# Mutating an antibody Fv against a PIN domain-containing protein

Target, a PIN domain-containing protein from Hyphomicrobiales: MSADCFIDANVLLYARQIESTPKVERAIAWLRLLAKTQRGCINLQVLNEMTHVLLRKRKDMSASEVFEAIDQLRPLGTTPISEGTAMLARQLRLITAYSWWDCLLLASAIELKCRYFLSEDMHDGHAIEGLTIINPFLHTADKILA

Starting Fv, numbered sequentially along each chain: VH: EVQLVQSGAEVKKPGASVKVSCKASGYTFTAYFIYWVRQAPGQGLEWIGEIYPANDHKNFNEKFKSRATLTVDTSTSTAYLELSSLRSEDTAVYYCARYELDIYWGQGTLVTVSS VL: DIQMTQSPSSLSASVGDRVTITCKASQNVLMFVAWFQQKPGKAPKGLIRSASRLESGVPSRFSGSGSGTDFTLTISSLQPEDFATYYCQQNISTVDTFGQGTKVEIK

Predicted complex (target, then binder):
């Protein structure tokens, strides 16, 4: 009910990077706040994208360790992409310039009744069907607390 | 440099109230939670509650919820803990802390409750 | 409430020893565990945030690991100044909780 901020896989991947950079620290701070306020959500596509990236990039992690890490994120949400989600994504693709995969995430966030979508790669401030895109590296969490 | 400077020691009688201040400097006060934690003599750390200064959002340990009041004054970058209906078991050092990036603790405020 | 259980409650070790302290959460807390060091008569000092990230100025002999429910603080080569009590804390739920503490004594 209160989970209204959809989190793009890229933000979660930053939060897991070993290197400590300003973006890593900002992603961690956002994830902690969203978890602490019970406002963060994701879907199965986000989990699958993370799984793919971690298996390819984290040579220090076994597949079993990757799957354990993914399992810890499942409480944020595991909603699959349905045919209805894909149909909404087609409508979004007709009216935006976002990639097909981004349109699927946006459609899922809309169906989950999210008000916010955290993404580095999309247009900050773009409002689509009641969903506002926020770049977490340009804003602090007060964007969603007001 | 981030600093959290607390008010001085207090001696109170059972049934009274105490108000501890925590003045923050060196960072954007409204952008971070302020935690309140206490430690009774010889005991571990006990979380009391937290406040987000930008919008006054608060969470409390249920044990303290009916007696604790958390407030902020953003014009002075100061957070306050008020604990009412004091008992002898409330004797403790009270700390404020900031937690988001680096972690900072205030120096502590000893509150002694004795008849 | 999420309970944080530390083990052991106390230990004695010699200078140069590798010391390991564990902390178990009653529920999944992702990586959101912090470790604190407290010396007698002093305020706690942050050592590690987000399970494994060292605070500024903390010696590299300290490290943290874990995610989900099982977390570990390691001191790779114990020094005399590491005599202290160590606490873990989860900071992801609406109610934060501390472990009960682990007292480290130098032989």
């Amino acid at each position: 009910m209160s989970a209204d901020c959809f989190i793009d896989a890229n933000v979660l991947l930053y939060a897991r990077q070993i290197e400590s950079t300003p973006k890593v620290e900002r992603a961690i701070a956002w994830l902690r706040l969203l978890a602490k306020t019970q406002r963060g959500c994701i879907n199965l596509q986000v989990l699958n994208e993370m799984t793919h990236v971690l298996l390819r990039k984290r040579k220090d992690m076994s597949a079993s360790e990757v799957f354990e890490a993914i399992d810890q994120l499942r409480p944020l949400g595991t909603t699959p992409i349905s045919e209805g989600t894909a149909m909404l994504a087609r409508q979004l693709r007709l009216i935006t310039a976002y990639s097909w995969w981004d349109c699927l995430l946006l459609a899922s966030a809309i169906e989950l009744k999210c008000r916010y979508f955290l993404s580095e790669d999309m247009h900050d401030g773009h409002a689509i069907e009641g969903l506002t895109i926020i770049n977490p590296f340009l804003h602090t969490a007060d964007k969603i607390l007001a | 440099e981030v600093q959290l400077v607390q008010s001085g020691a207090e001696v109170k009688k059972p049934g009274a109230s105490v108000k501890v201040s925590c003045k923050a400097s060196g960072y954007t006060f409204t952008a971070y939670f302020i935690y309140w934690v206490r430690q009774a003599p010889g005991q571990g750390l006990e979380w009391i509650g937290e406040i987000y200064p930008a919008n006054d959002h608060k969470n409390f340990n249920e044990k303290f919820k009916s007696r604790a009041t958390l407030t902020v004054d953003t014009s002075t970058s100061t957070a306050y803990l008020e604990l009412s209906s004091l008992r002898s078991e409330d004797t403790a050092v009270y700390y404020c802390a900031r937690y988001e990036l680096d972690i900072y603790w205030g120096q502590g405020t000893l509150v002694t409750v004795s008849s | 409430d999420i309970q944080m259980t530390q083990s052991p409650s106390s230990l004695s070790a010699s200078v140069g020893d590798r010391v390991t302290i564990t902390c178990k959460a009653s529920q999944n807390v992702l990586m959101f565990v912090a470790w604190f060091q407290q010396k007698p008569g002093k305020a706690p000092k942050g050592l590690i945030r987000s399970a494994s990230r060292l605070e500024s100025g903390v010696p590299s002999r300290f490290s943290g690991s874990g995610s989900g429910t099982d977390f570990t603080l390691t001191i790779s080569s114990l020094q005399p100044e590491d005599f202290a009590t160590y606490y873990c804390q989860q900071n992801i739920s609406t109610v934060d909780t501390f472990g009960q503490g682990t007292k480290v004594e130098i032989k």

All structures and outcomes here are computed rather than measured, and binding changes reflect how a prediction model scores each variant's interface.

## H:E100->T

The first candidate carries H:E100->T (H: and L: mark the antibody's heavy and light chains; target residues have no prefix). This CDR-H3 glutamate forms a salt bridge with R32. The variant is predicted to bind more weakly. Threonine only grazes A29 and R32, probably lacking the reach and charge to engage the arginine.

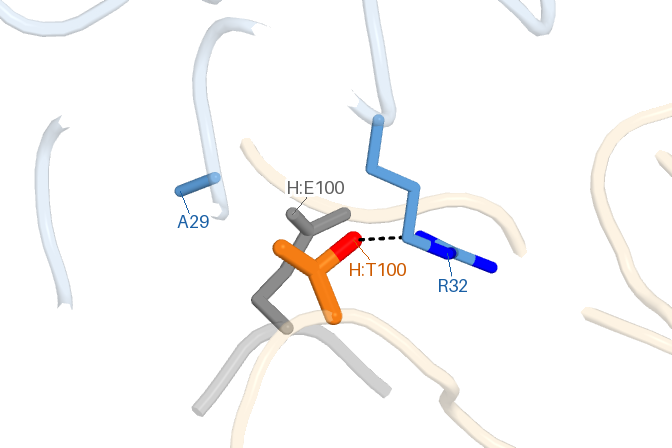
H:E100->T beside A29 and R32, with the old side chain gray, the new one orange and target residues blue. The close-ups each come from a single predicted structure, whose polar contacts are dashed; the description keeps to bonds found in a majority of the models.

## H:Y52->S

In CDR-H2, H:Y52->S replaces a ring resting against L145. Predicted affinity falls. Serine just brushes D142, and new H:N55 contacts with D142 and A146 apparently cannot compensate for the missing aromatic surface.

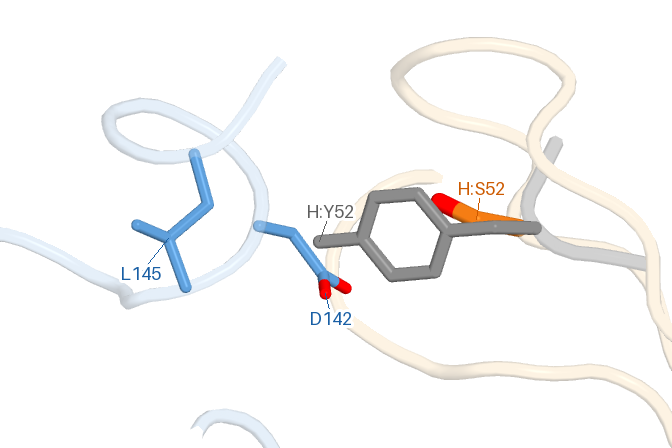
H:Y52->S with D142 and L145.

## L:N28->S

L:N28->S shortens a CDR-L1 residue that lies against Q72 and hydrogen-bonds to its backbone. Predicted binding is essentially unchanged, and the starting design remains the current lead. Serine keeps the packing without the hydrogen bond, which therefore seems dispensable.

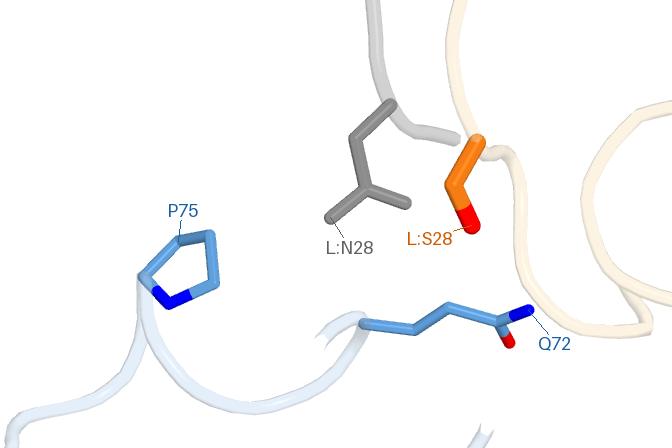
L:N28->S with Q72 and P75.

## L:M31->F

L:M31->F alters a CDR-L1 methionine touching target A15 and L31. This candidate is predicted to bind more tightly and becomes the current lead. Phenylalanine contacts A15 and I28, while L:R53 gains a hydrogen bond to the A15 backbone. A broad, rigid ring plausibly fits this nonpolar helical surface better than a flexible chain.

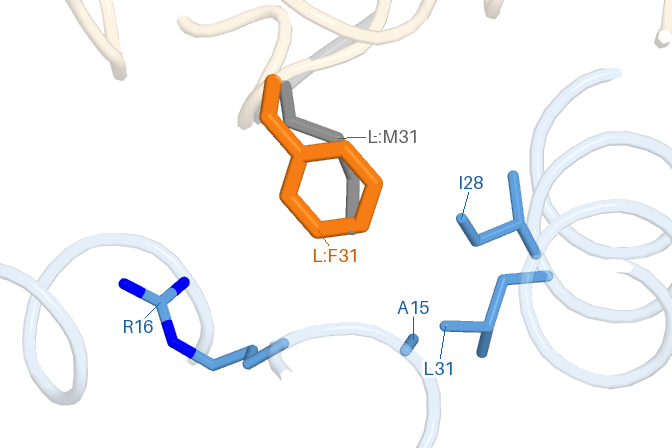
L:M31->F with A15, R16, I28 and L31.

## H:E100->W

In the current lead, H:E100 lies against R32 and hydrogen-bonds to it through its own backbone. With H:E100->W, predicted binding is far weaker. The model finds no reliable placement for the antibody, so any explanation is tentative, but a bulky, uncharged indole may fit poorly beside R32.

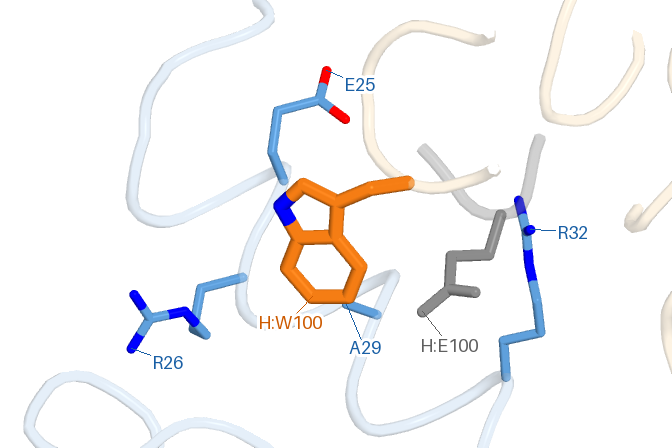
H:E100->W, laid onto the earlier design's pose, with E25, R26, A29 and R32.

## H:E50->I, H:E100->Q and L:R49->K

This candidate combines H:E50->I in CDR-H2, H:E100->Q and the framework mutation L:R49->K. H:E50 and L:R49 form salt bridges with K36 and E25 respectively, while H:E100 contacts R32. Predicted affinity falls sharply, and the complex cannot be modelled with confidence. Removing acids that face basic target residues may contribute, but no mutation can be singled out.

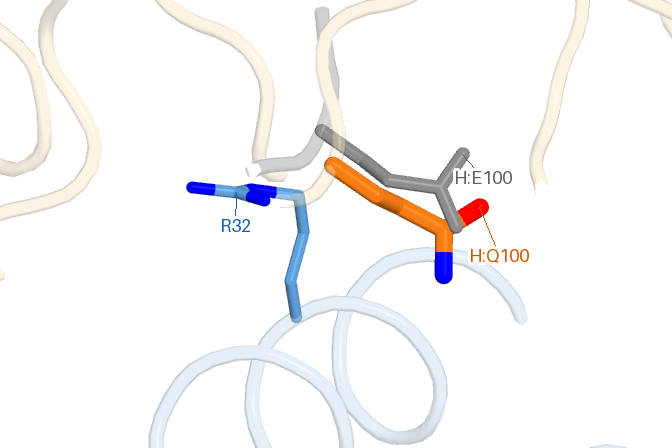
H:E100->Q with R32.

## L:F31->L

L:F31->L exchanges the ring lying on A15 and I28 for a branched aliphatic group. The candidate is far inferior by the score. Leucine hardly reaches A15, and L:R53 loses hydrogen bonds to the A15 backbone and S20. Methionine and leucine both trail phenylalanine, suggesting that shape matters beyond hydrophobicity.

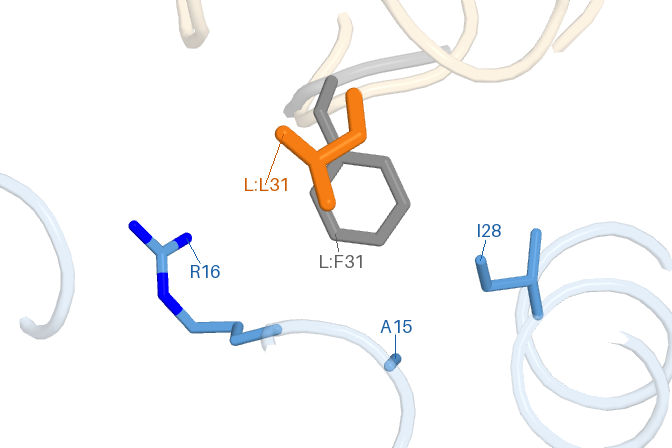
L:F31->L with A15, R16 and I28.

## H:E50->V

H:E50->V replaces a glutamate paired with K36. The mutation is predicted to be harmless but brings no gain, so the current lead stands. Valine makes no consistent target contact, while H:Y35 settles against K36. The salt bridge may contribute little, since burying charges costs favorable interactions with water.

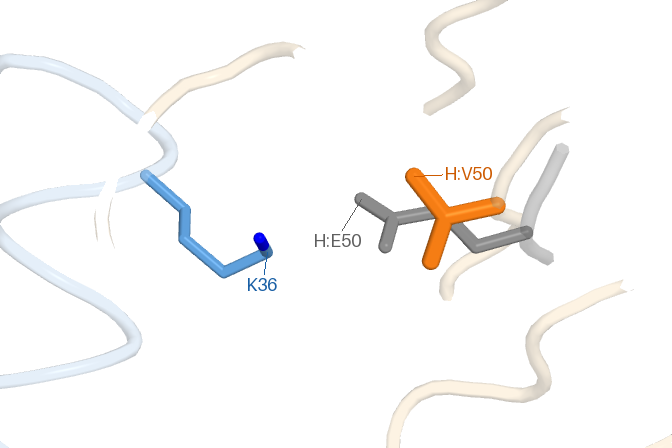
H:E50->V with K36.

## H:Y35->A

H:Y35->A trims a CDR-H1 tyrosine that only skims R32 and K36. Predicted binding is stronger, making this the current lead. Alanine has no persistent contact with the target, so the contacts do not explain the gain. Relief of crowding is one possibility.

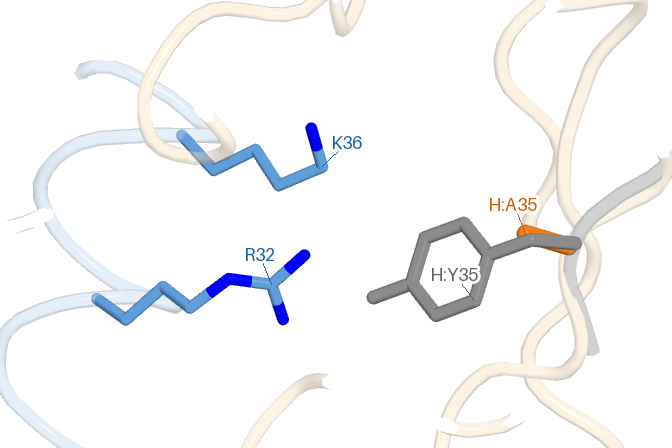
H:Y35->A with R32 and K36.

## H:L101->I, L:R53->E and L:S93->L

H:L101->I changes a CDR-H3 contact with E25, and L:S93->L alters a CDR-L3 residue whose backbone hydrogen-bonds to K36. Alongside them, L:R53->E replaces a CDR-L2 arginine that rests on I28 and hydrogen-bonds to S20 and the backbones of A15, Q17 and I18.

The candidate is predicted to bind far more weakly, with no dependable docked structure. Glutamate cannot donate hydrogen bonds to backbone carbonyls and might be repelled by E19 and E25, although the other mutations may share responsibility.

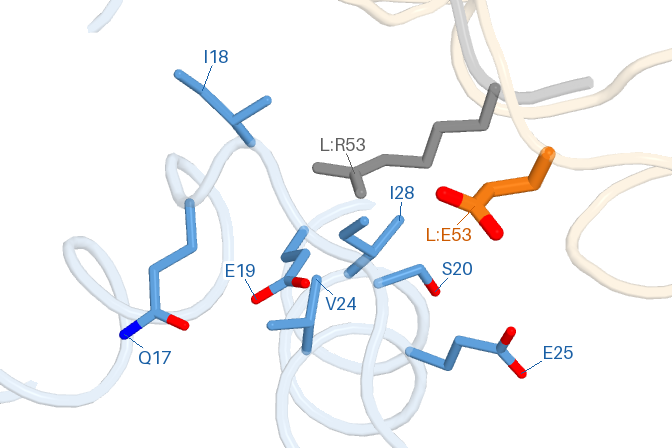
L:R53->E with Q17, I18, E19, S20, V24, E25 and I28.

## H:E50->D, L:S93->W and L:T94->W

H:E50->D shortens the acid paired with K36, while L:S93->W and L:T94->W enlarge CDR-L3 residues that meet K36 through a backbone hydrogen bond and a glancing contact, respectively. Together they are predicted to be harmful. Aspartate preserves the salt bridge, and the tryptophans reach A35 and Q38, but the backbone bond disappears. Adjacent indoles may strain the loop, though their effects are not isolated.

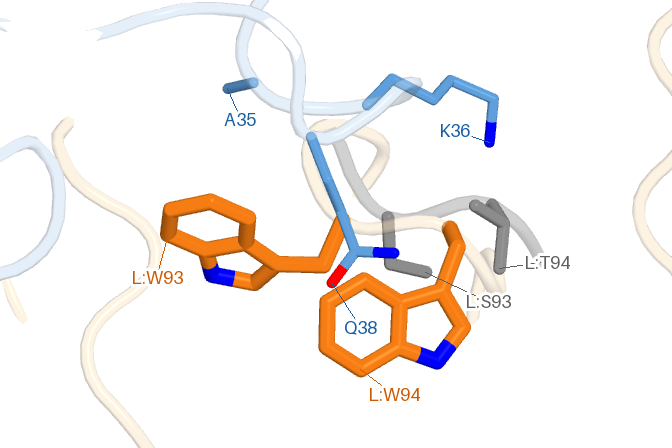
L:S93->W and L:T94->W with A35, K36 and Q38.

## L:F32->L

L:F32->L replaces a CDR-L1 ring seated against target I28, L31 and R32. Predicted affinity falls steeply. Leucine retains only a faint contact with I28, and its neighbors lose a hydrogen bond to Q72 and packing on L73. The ring probably anchors the loop by spanning successive turns of the target helix.

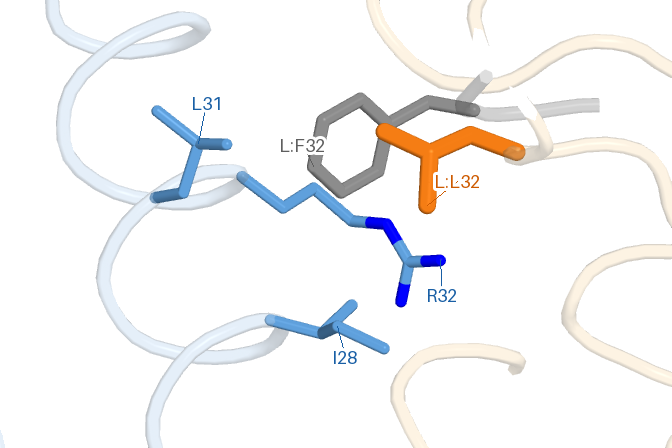
L:F32->L with I28, L31 and R32.

## H:F33->Y, H:E50->Y and H:Y52->R

H:F33->Y, H:E50->Y and H:Y52->R arrive together. Beforehand, H:F33 in CDR-H1 touches L33, H:E50 pairs with K36, and H:Y52 covers D142 and L145. The combination is inferior by the score. H:Y33 now contacts K36, H:Y50 scarcely does, and H:R52 lies on L33. Lost packing on L145 and a broken salt bridge between H:E100 and R32 could both contribute.

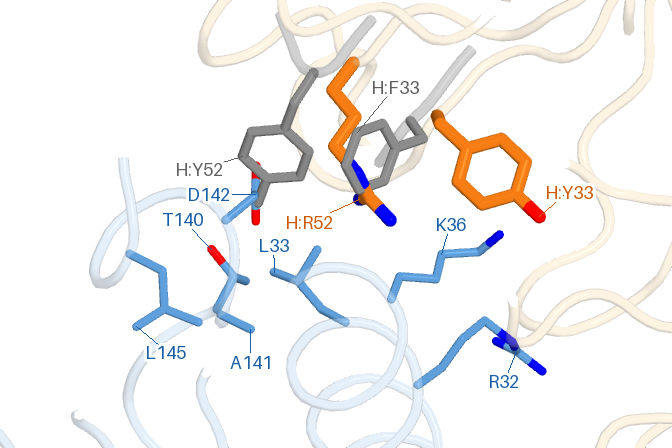
H:Y52->R and H:F33->Y with R32, L33, K36, D142 and L145.

## L:R53->Q

L:R53->Q puts a neutral amide in place of the arginine bonded to S20 and the A15, Q17 and I18 backbones. Predicted binding is much weaker. Glutamine merely brushes I18, S20 and E25. It probably lacks the length and the spread of hydrogen-bond donors needed to grip this loop.

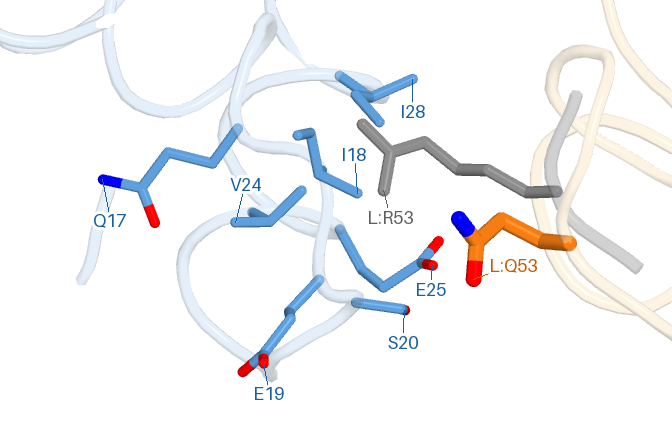
L:R53->Q with Q17, I18, S20, E25 and I28.

## H:A31->G, H:N55->L and L:L30->I

H:A31->G removes a CDR-H1 methyl group touching T140, H:N55->L changes a CDR-H2 contact with L145, and L:L30->I reshapes a CDR-L1 residue lying on Q72 and L73. Predicted affinity rises, and this candidate becomes the current lead.

Glycine grazes D142, which gains a hydrogen bond from H:T30, and isoleucine keeps only the Q72 contact. H:L55 offers L145 a nonpolar partner, perhaps covering for H:Y52, which no longer touches it. Credit belongs to the combination.

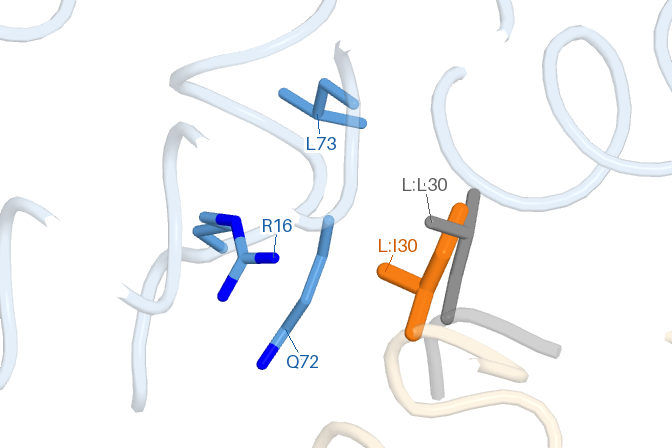
L:L30->I with R16, Q72 and L73.

## H:T28->H, L:I30->Y and L:R53->L

H:T28->H alters a CDR-H1 residue at the fringe of D142, L:I30->Y enlarges a contact with Q72, and L:R53->L replaces the arginine bonded to the loop around Q17. The candidate is predicted to bind more weakly. Histidine hydrogen-bonds to D142 and tyrosine to the Q72 backbone, while leucine simply rests on I18 and E19. The new bonds may only partly offset the loss of the arginine's network.

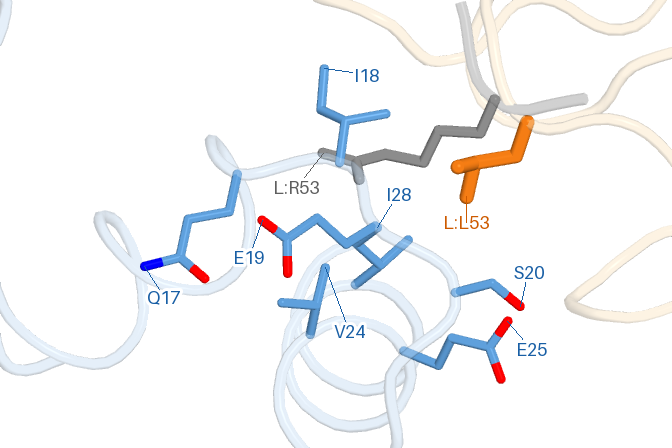
L:R53->L with Q17, I18, E19, S20 and I28.

## H:F33->R

H:F33->R substitutes arginine for a ring that now touches L33 and K36. The mutation is predicted to be severely harmful. It places positive charge near R32, and hydrogen bonds from H:T30 and H:Y52 to D142 vanish. Repulsion and lost nonpolar packing are the likely causes.

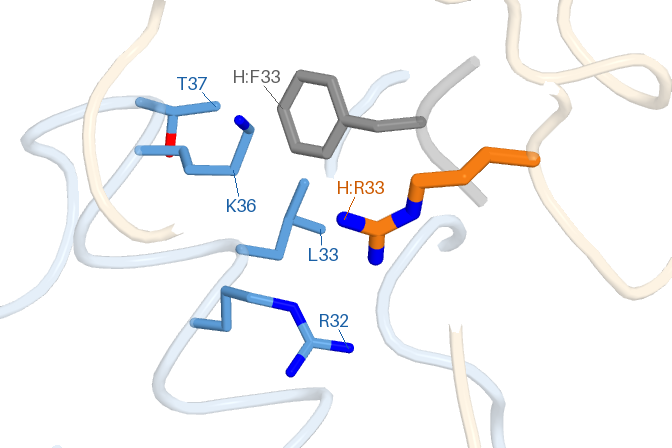
H:F33->R with R32, L33, K36 and T37.

## The resulting design

The best design carries L:M31->F, H:Y35->A, H:A31->G, H:N55->L and L:L30->I. It is predicted to bind far more tightly than the starting Fv, with a confidently modelled interface.

Its sequence: VH: EVQLVQSGAEVKKPGASVKVSCKASGYTFTGYFIAWVRQAPGQGLEWIGEIYPALDHKNFNEKFKSRATLTVDTSTSTAYLELSSLRSEDTAVYYCARYELDIYWGQGTLVTVSS VL: DIQMTQSPSSLSASVGDRVTITCKASQNVIFFVAWFQQKPGKAPKGLIRSASRLESGVPSRFSGSGSGTDFTLTISSLQPEDFATYYCQQNISTVDTFGQGTKVEIK

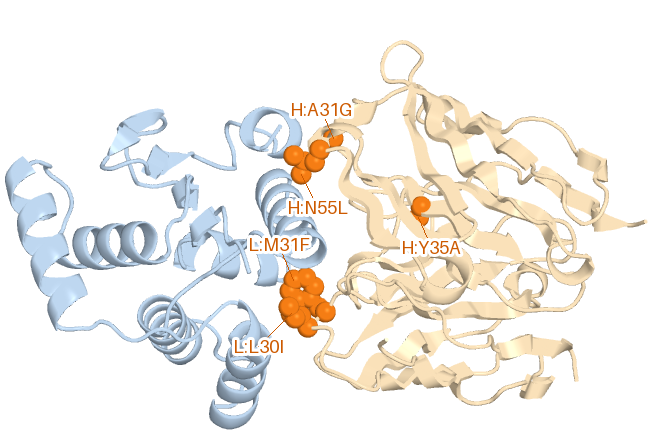
The final complex, with the target pale blue, the binder pale orange and side chains that differ from the start as orange spheres.

## What this target wants from a binder

The predictions favor aromatic rings at L:31 and L:32, covering the helical surface around target A15, I28, L31 and R32. Beside them, they favor arginine at L:53, whose long side chain donates hydrogen bonds to the neighboring loop.

On the heavy chain, they favor glutamate at H:100 facing R32, phenylalanine at H:33 against L33 and K36, tyrosine at H:52 near D142, and a small residue at H:35. Leucine at H:55 suits L145, though it is tested only in combination. The side-chain bonds of L:N28 and H:E50 appear optional.

The predictions argue against leucine in place of either light-chain ring, shorter or uncharged residues at L:53, threonine or tryptophan at H:100, and positive charge at H:33 beside R32.